The binder covers a surface of a TIGR04076 family protein made up of one exposed helix, the neighbouring strands and loops, and the N-terminal tail.

Target sequence: MAKRHPLKITVIKKLSSKEVYGHSLPEVSETMAAYCDRLEAGQEFRVDESGAMPAGFCTWAWHDIYPVVTTLRFGGDFPWMKKEGAAISCCSDGVRPVFFRIERAG

Starting binder, a 76-residue minibinder: GSFIADINLRQMQYSIEKILDLYDTSDDGADKEDFKEALKHLLDIYNIYADMGYINEDNEAELQALKDKIIDIINQ

Here is the predicted structure of the unmutated complex.
């Protein structure tokens, strides 16, 4: 009875820890890249009606955005979003977070 | 608290509430199985966030009540 919707995920922004906190974190290795190197800004992924993680997506970020994915897939909306079928989410990486736009496709 | 944790927790809590409502109001067995599968994933996320220290004394009781509802469904 519930309709299943395919989705589009867009990587809209990456932040460094300096951008998040306003300063460098001395606890973070100097050899770590300033930004996430798994995803690129502008990159798009498609989630089919089954709701499975798309090929090439980050499994860490997937767990963080899954509540949005499953809600939108079943036709739910978030009350703080003006646009139906859309959400802004992020990964829980406290050092180099990545931000996503997630939308029902079609 | 972390701004990132707040975003993730708010979305997780709302999602759990929404999928529980879909489960409770559905009369379609295949849909209920899909909702149960989603609830299993949401429980995994809950446990990950608890291990990361995102859940504290200020939000624990409300979130625990939701977790208990998921567990009841999964165990049936």

The binder lays its first two helices across this surface. All structures and effects below are computed rather than measured, and come from comparing predicted interfaces. Target residues are labelled as such, and all others belong to the binder.

The M12Q/L42V mutant's predicted binding falls far below the starting design's. Q12 in helix 1 adds a hydrogen bond to the backbone of target D64. In helix 2, however, L42 spans target Y66, P67 and T70, whereas the shorter valine reaches only the tyrosine, probably leaving this patch underfilled.

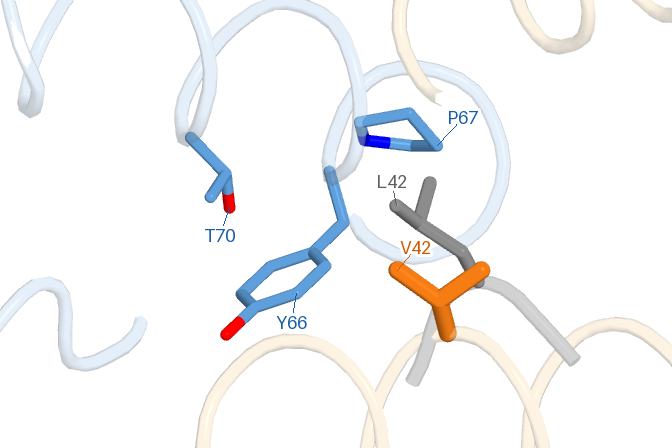
L42V beside target Y66, P67 and T70, with the old side chain gray, the new one orange and target residues blue. Here and below, any dashes link polar atoms that lie close in one sampled model; the description keeps to bonds found in a majority of the models.

For D27I/Y49N, the computed verdict is destabilizing for binding. Loop position 27 has no lasting contact either way. Y49 in helix 2 hydrogen-bonds to target D64, which asparagine seems too short to reach, and Y54 also loses its packing against target S92.

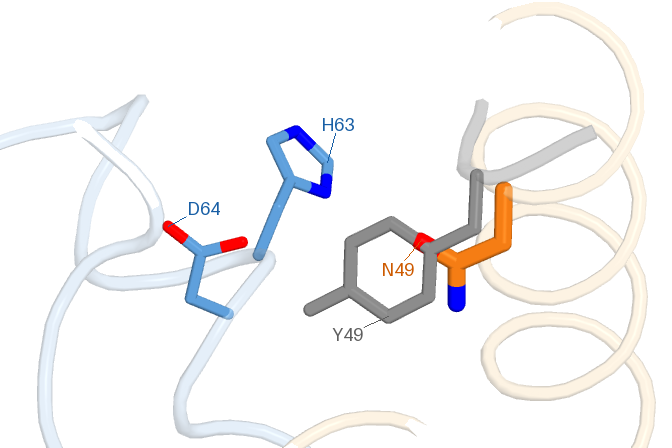
Y49N beside target H63 and D64.

After A38V/I45V, the predicted affinity is about the same. In helix 2, V38 settles against target Y66, T70 and F74, which alanine only grazes, while V45 gives up most of isoleucine's packing on target H63, Y66 and P67. Gain and loss may cancel, and neither substitution is kept.

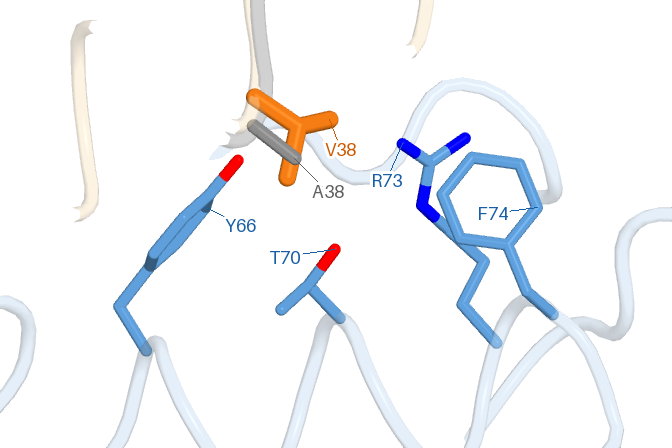
A38V beside target Y66, T70 and F74.

The Q11R/K18Q/D31E mutant is predicted to bind far more weakly than the start, and cannot be placed reliably on the target. Q11 normally hydrogen-bonds to target S89 and the backbone of target I88, D31 pairs with target R4, and K18 makes little contact. Arginine may be too long for the glutamine's site, but its effect is not isolated.

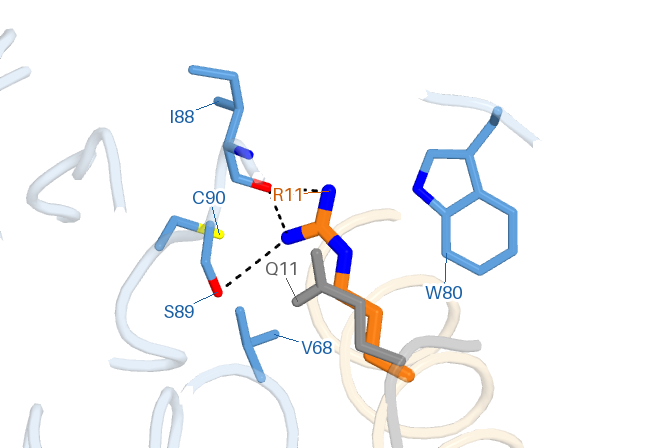
Q11R beside target V68, I88 and S89.

I7F/F35Y/H41K is modelled as stabilizing for binding. F7 brushes target W80, I88, S89 and C90, where isoleucine grazes only the last. Y35 keeps the aromatic contact with target F74, and K41 rests on target Y66 without histidine's hydrogen bond. Elsewhere, D34 gains a salt bridge to target R73 and I48 meets target H63. These small gains may add up, and all three substitutions carry forward as the best design so far.

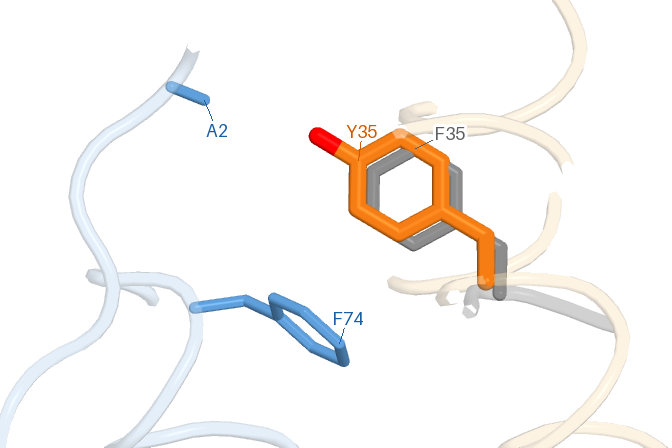
F35Y beside target A2 and F74.

After N8Q/K41E, the expected affinity is much lower. Q8 keeps the hydrogen bond to the backbone of target C90, and E41 still lies on target Y66, but I4 loses target C90, S92 and P97. The longer glutamine may displace the start of helix 1, though the charge reversal at 41 could also matter.

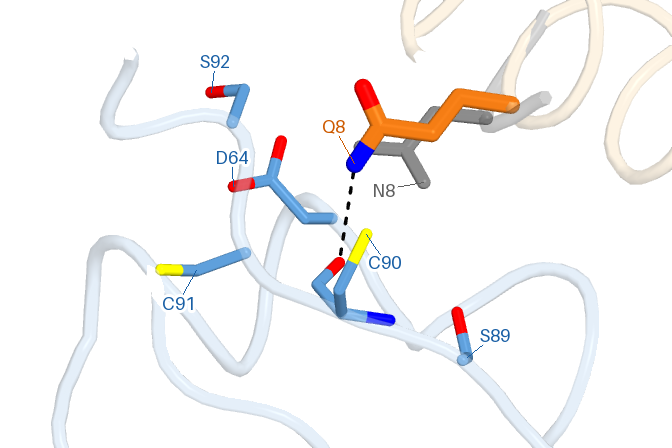
N8Q beside target D64, C90 and S92.

In predicted binding, Y14L/S15F/K18T greatly underperforms the best design so far, and no dependable bound arrangement emerges. It removes the Y14 ring from target F78, P79 and W80, along with the S15 hydroxyl that bonds to target T71 and the backbone of target P67. Phenylalanine plausibly cannot fit where serine sits so close to the target helix.

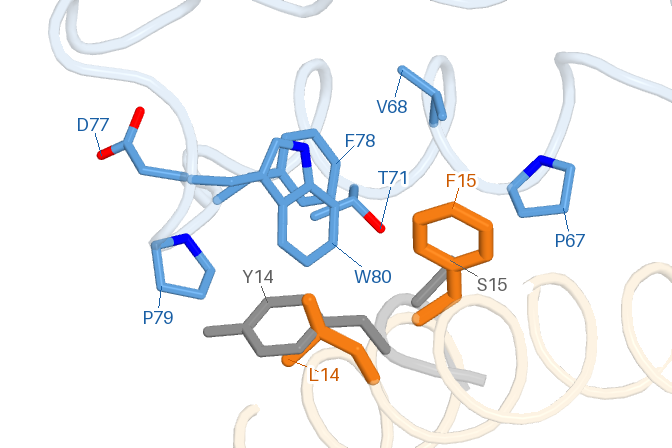
S15F and Y14L beside target P67, T71, F78 and W80.

I4V/D34E/I45A is computed to destabilize binding. E34 preserves the salt bridges to target R4 and R73. V4 no longer reaches target S92 and P97, and A45 retains only a faint touch on target H63, so lost nonpolar packing is the likelier cost.

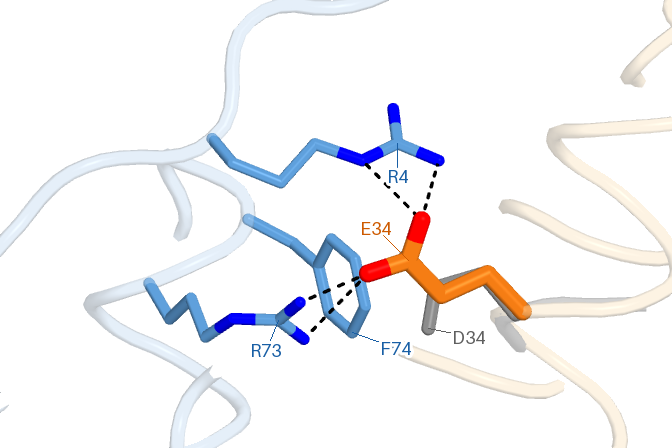
D34E beside target R4, R73 and F74.

After D31W/K41F/Y49L, the modelled affinity is far lower. W31 spreads over target A2, K3, R4 and F74, and F41 adds target W62 and H63. However, the salt bridges from D31 to target R4 and from D34 to target R73 disappear, as does the Y49 hydrogen bond to target D64. Extra aromatic surface apparently cannot replace these polar links.

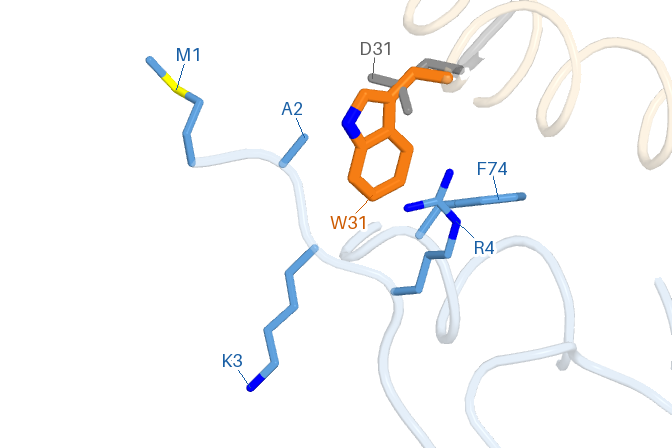
D31W beside target A2, K3, R4 and F74.

The R10K/I19H/D34E mutant's predicted binding roughly parallels that of the best design so far. K10 lies on target W80 as arginine does, and E34 holds both salt bridges. H19 stays against target F74 and adds hydrogen bonds to target T70, while L22 slips off target F74. The substitutions look tolerated, but are not kept.

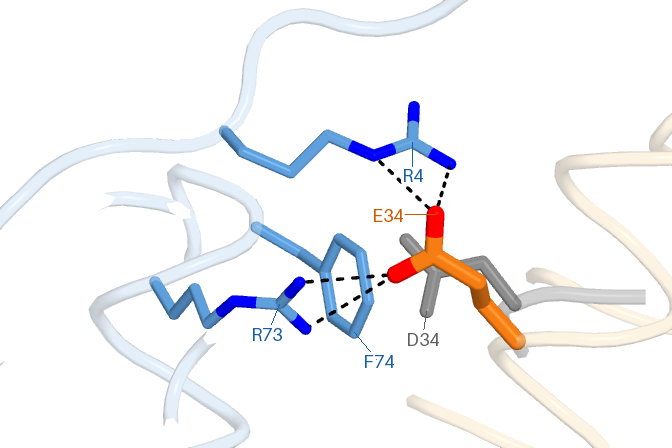
D34E with target R4, R73 and F74.

For D28L/L42V, the predicted verdict is strongly destabilizing. In the loop, L28 loses aspartate's hydrogen bond to the backbone of target M1. V42 again lets go of target P67 and T70, and the repeat with a different partner substitution suggests that leucine's reach matters.

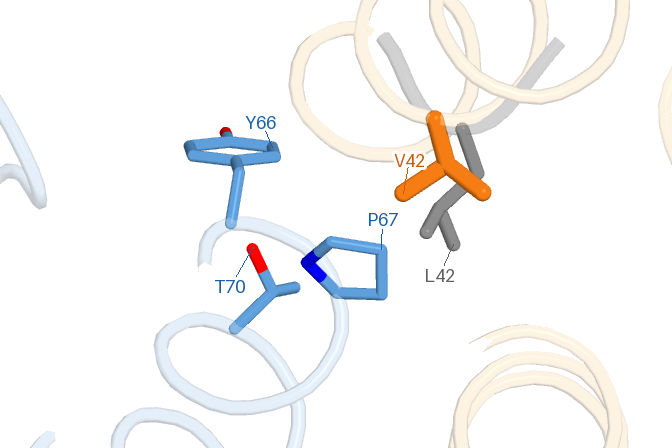
L42V with target Y66, P67 and T70.

After I4M/I19V/K41I, the computed affinity drops sharply. M4 trades target S92 for target F99, V19 largely withdraws from target F74, and I41 stays on target Y66. D28 and D31 also lose their hydrogen bonds to the target's N-terminal backbone, so the cost may be spread over several sites.

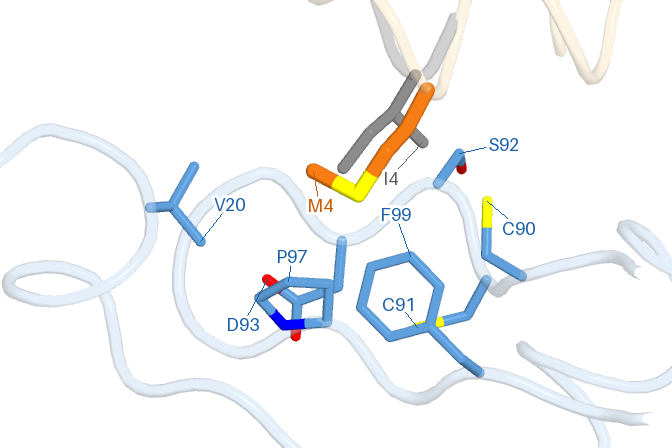
I4M beside target C90, S92, P97 and F99.

M12K/L42N trails the best design so far by a wide margin in predicted binding, and its position on the target is uncertain. M12 and L42 both press on target P67, one from each helix. A charge and an amide are probably poor partners for that nonpolar ring.

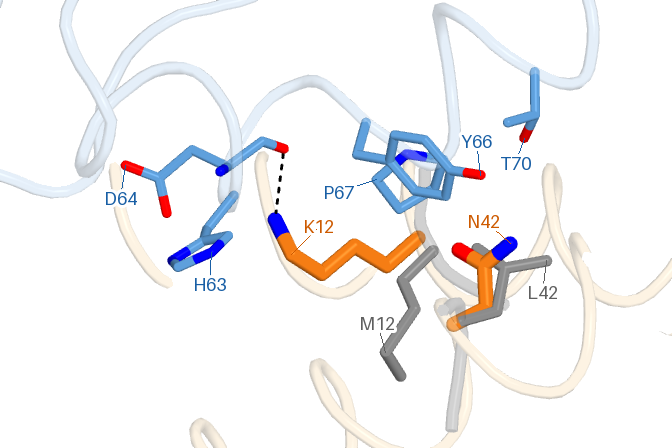
L42N and M12K beside target Y66, P67 and T70.

F7W/Y49I is modelled as strongly destabilizing for binding. W7 exchanges several light contacts for packing on target W80. I49 cannot hydrogen-bond to target D64, and nearby I48 and Y54 lose their contacts too. As with asparagine and leucine at 49, the missing tyrosine hydroxyl is a likely contributor.

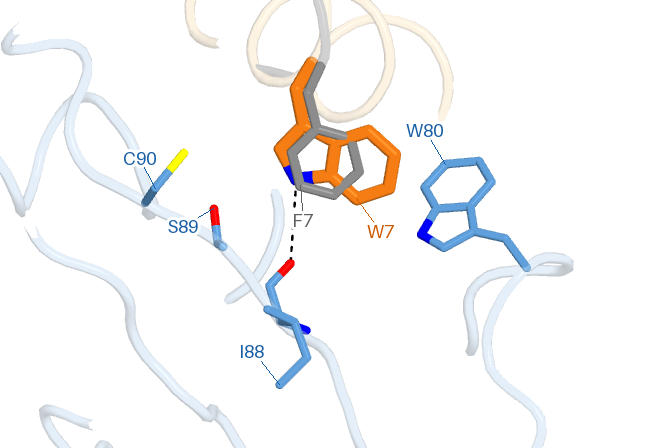
F7W beside target W80, I88, S89 and C90.

After A38V/I70L, the predicted affinity is lower. V38 gains packing on target T70 and F74, while I4, D34 and I48 lose contacts elsewhere. Position 70 in helix 3 has no stable contact before or after, and the contacts do not reveal which substitution is responsible.

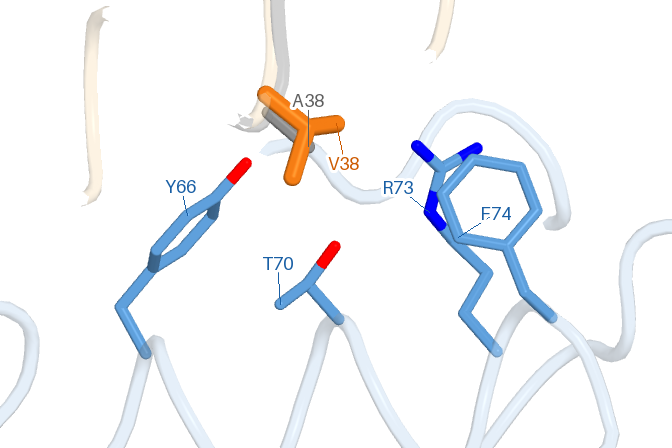
A38V with target Y66, T70, R73 and F74.

The L42H/I45R mutant's modelled binding falls far short of the best design so far. R45 forms a salt bridge with target D64 and a hydrogen bond to the backbone of target H63, but abandons target Y66 and P67. H42 loses target T70. The new polar bonds seem not to repay the loss of nonpolar cover on the target helix.

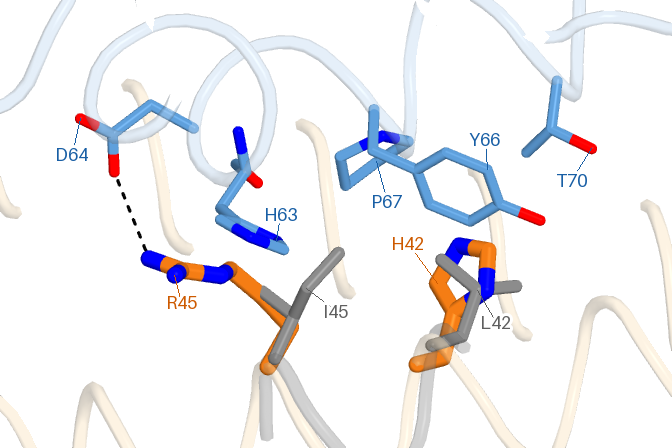
L42H and I45R beside target H63, D64, Y66, P67 and T70.

For A38S/I45T, the computed verdict is stabilizing for binding. S38 turns alanine's glancing contact into hydrogen bonds with target Y66 and T70. T45 exchanges isoleucine's packing for a hydrogen bond to the backbone of target H63. With L42 still between them, small hydroxyl side chains appear to suit the polar groups around its patch. Both substitutions carry forward.

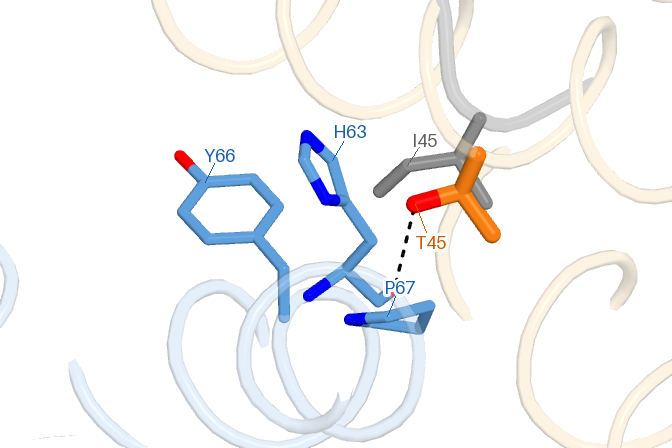
I45T beside target H63, Y66 and P67.

After N8L/K18F, the predicted affinity is higher. N8 makes only light contacts in the best design so far, whereas L8 sits against target C90 and S92. K18 merely skims target T71 and G76, while F18 packs against both and against target F74. Nonpolar side chains probably fill two loosely occupied sites, and both are kept.

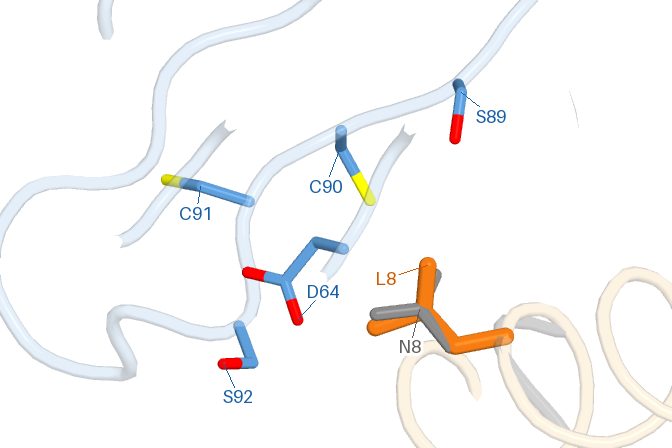
N8L beside target D64, C90 and S92.

The S15D/S38V mutant is expected to bind far more weakly than the best design so far, and yields no trustworthy placement. It removes the hydroxyls that bond S15 to target P67 and T71, and S38 to target Y66 and T70. Valine at 38 appears earlier with milder outcomes, which points toward D15, a charged group unable to donate a hydrogen bond to a backbone carbonyl. Losing S38 may add to the cost.

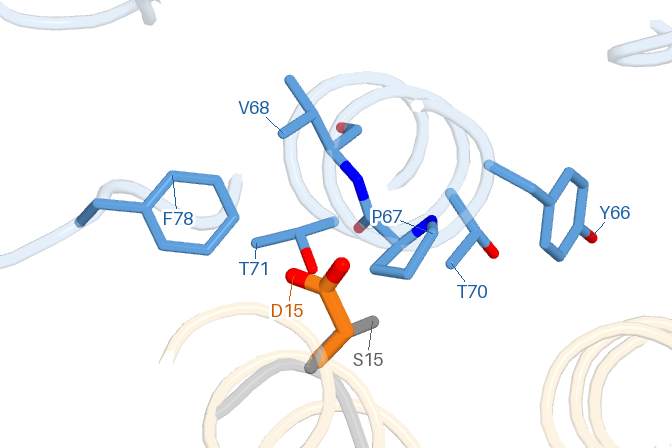
S15D, laid onto the earlier design's pose, beside target P67, V68 and T71.

The best design overall is I7F/N8L/K18F/F35Y/A38S/H41K/I45T, which has a confidently modelled interface and is predicted to bind far better than the start.

Final sequence: GSFIADFLLRQMQYSIEFILDLYDTSDDGADKEDYKESLKKLLDTYNIYADMGYINEDNEAELQALKDKIIDIINQ

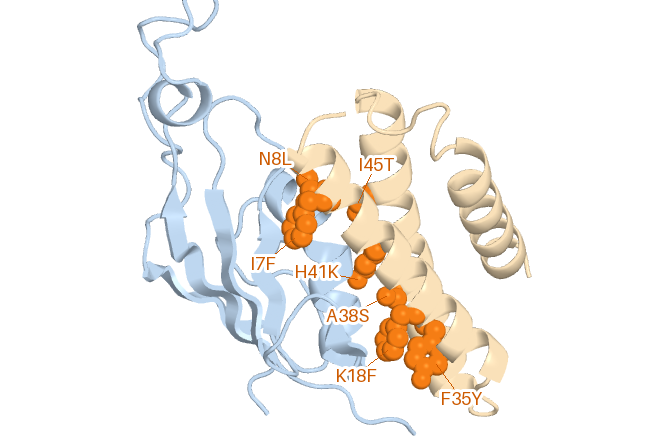
The final complex, with the target pale blue, the binder pale orange and side chains that differ from the start as orange spheres.

Because every mutant combines substitutions, the preferences at single positions are inferences. On helix 1, the predictions favor nonpolar side chains at 7, 8, 12 and 18, facing target I88, C90, P67 and F74 respectively. Among them sit Q11, bonded to the target strand, Y14, lying on target F78 to W80, and a small hydrogen-bond donor at 15. On helix 2, they favor leucine at 42 over target Y66, P67 and T70, flanked by small hydroxyl residues at 38 and 45. They also favor acidic residues at 31 and 34 for target R4 and R73, an aromatic ring at 35 for target F74, and tyrosine at 49 for target D64. Positions 10, 19 and 34 tolerate some variation. The predictions disfavor a shorter or polar residue at 42, bulk or charge at 15, positive charge at 11 or 12, and giving up the polar links at 31 and 49 for more hydrophobic surface.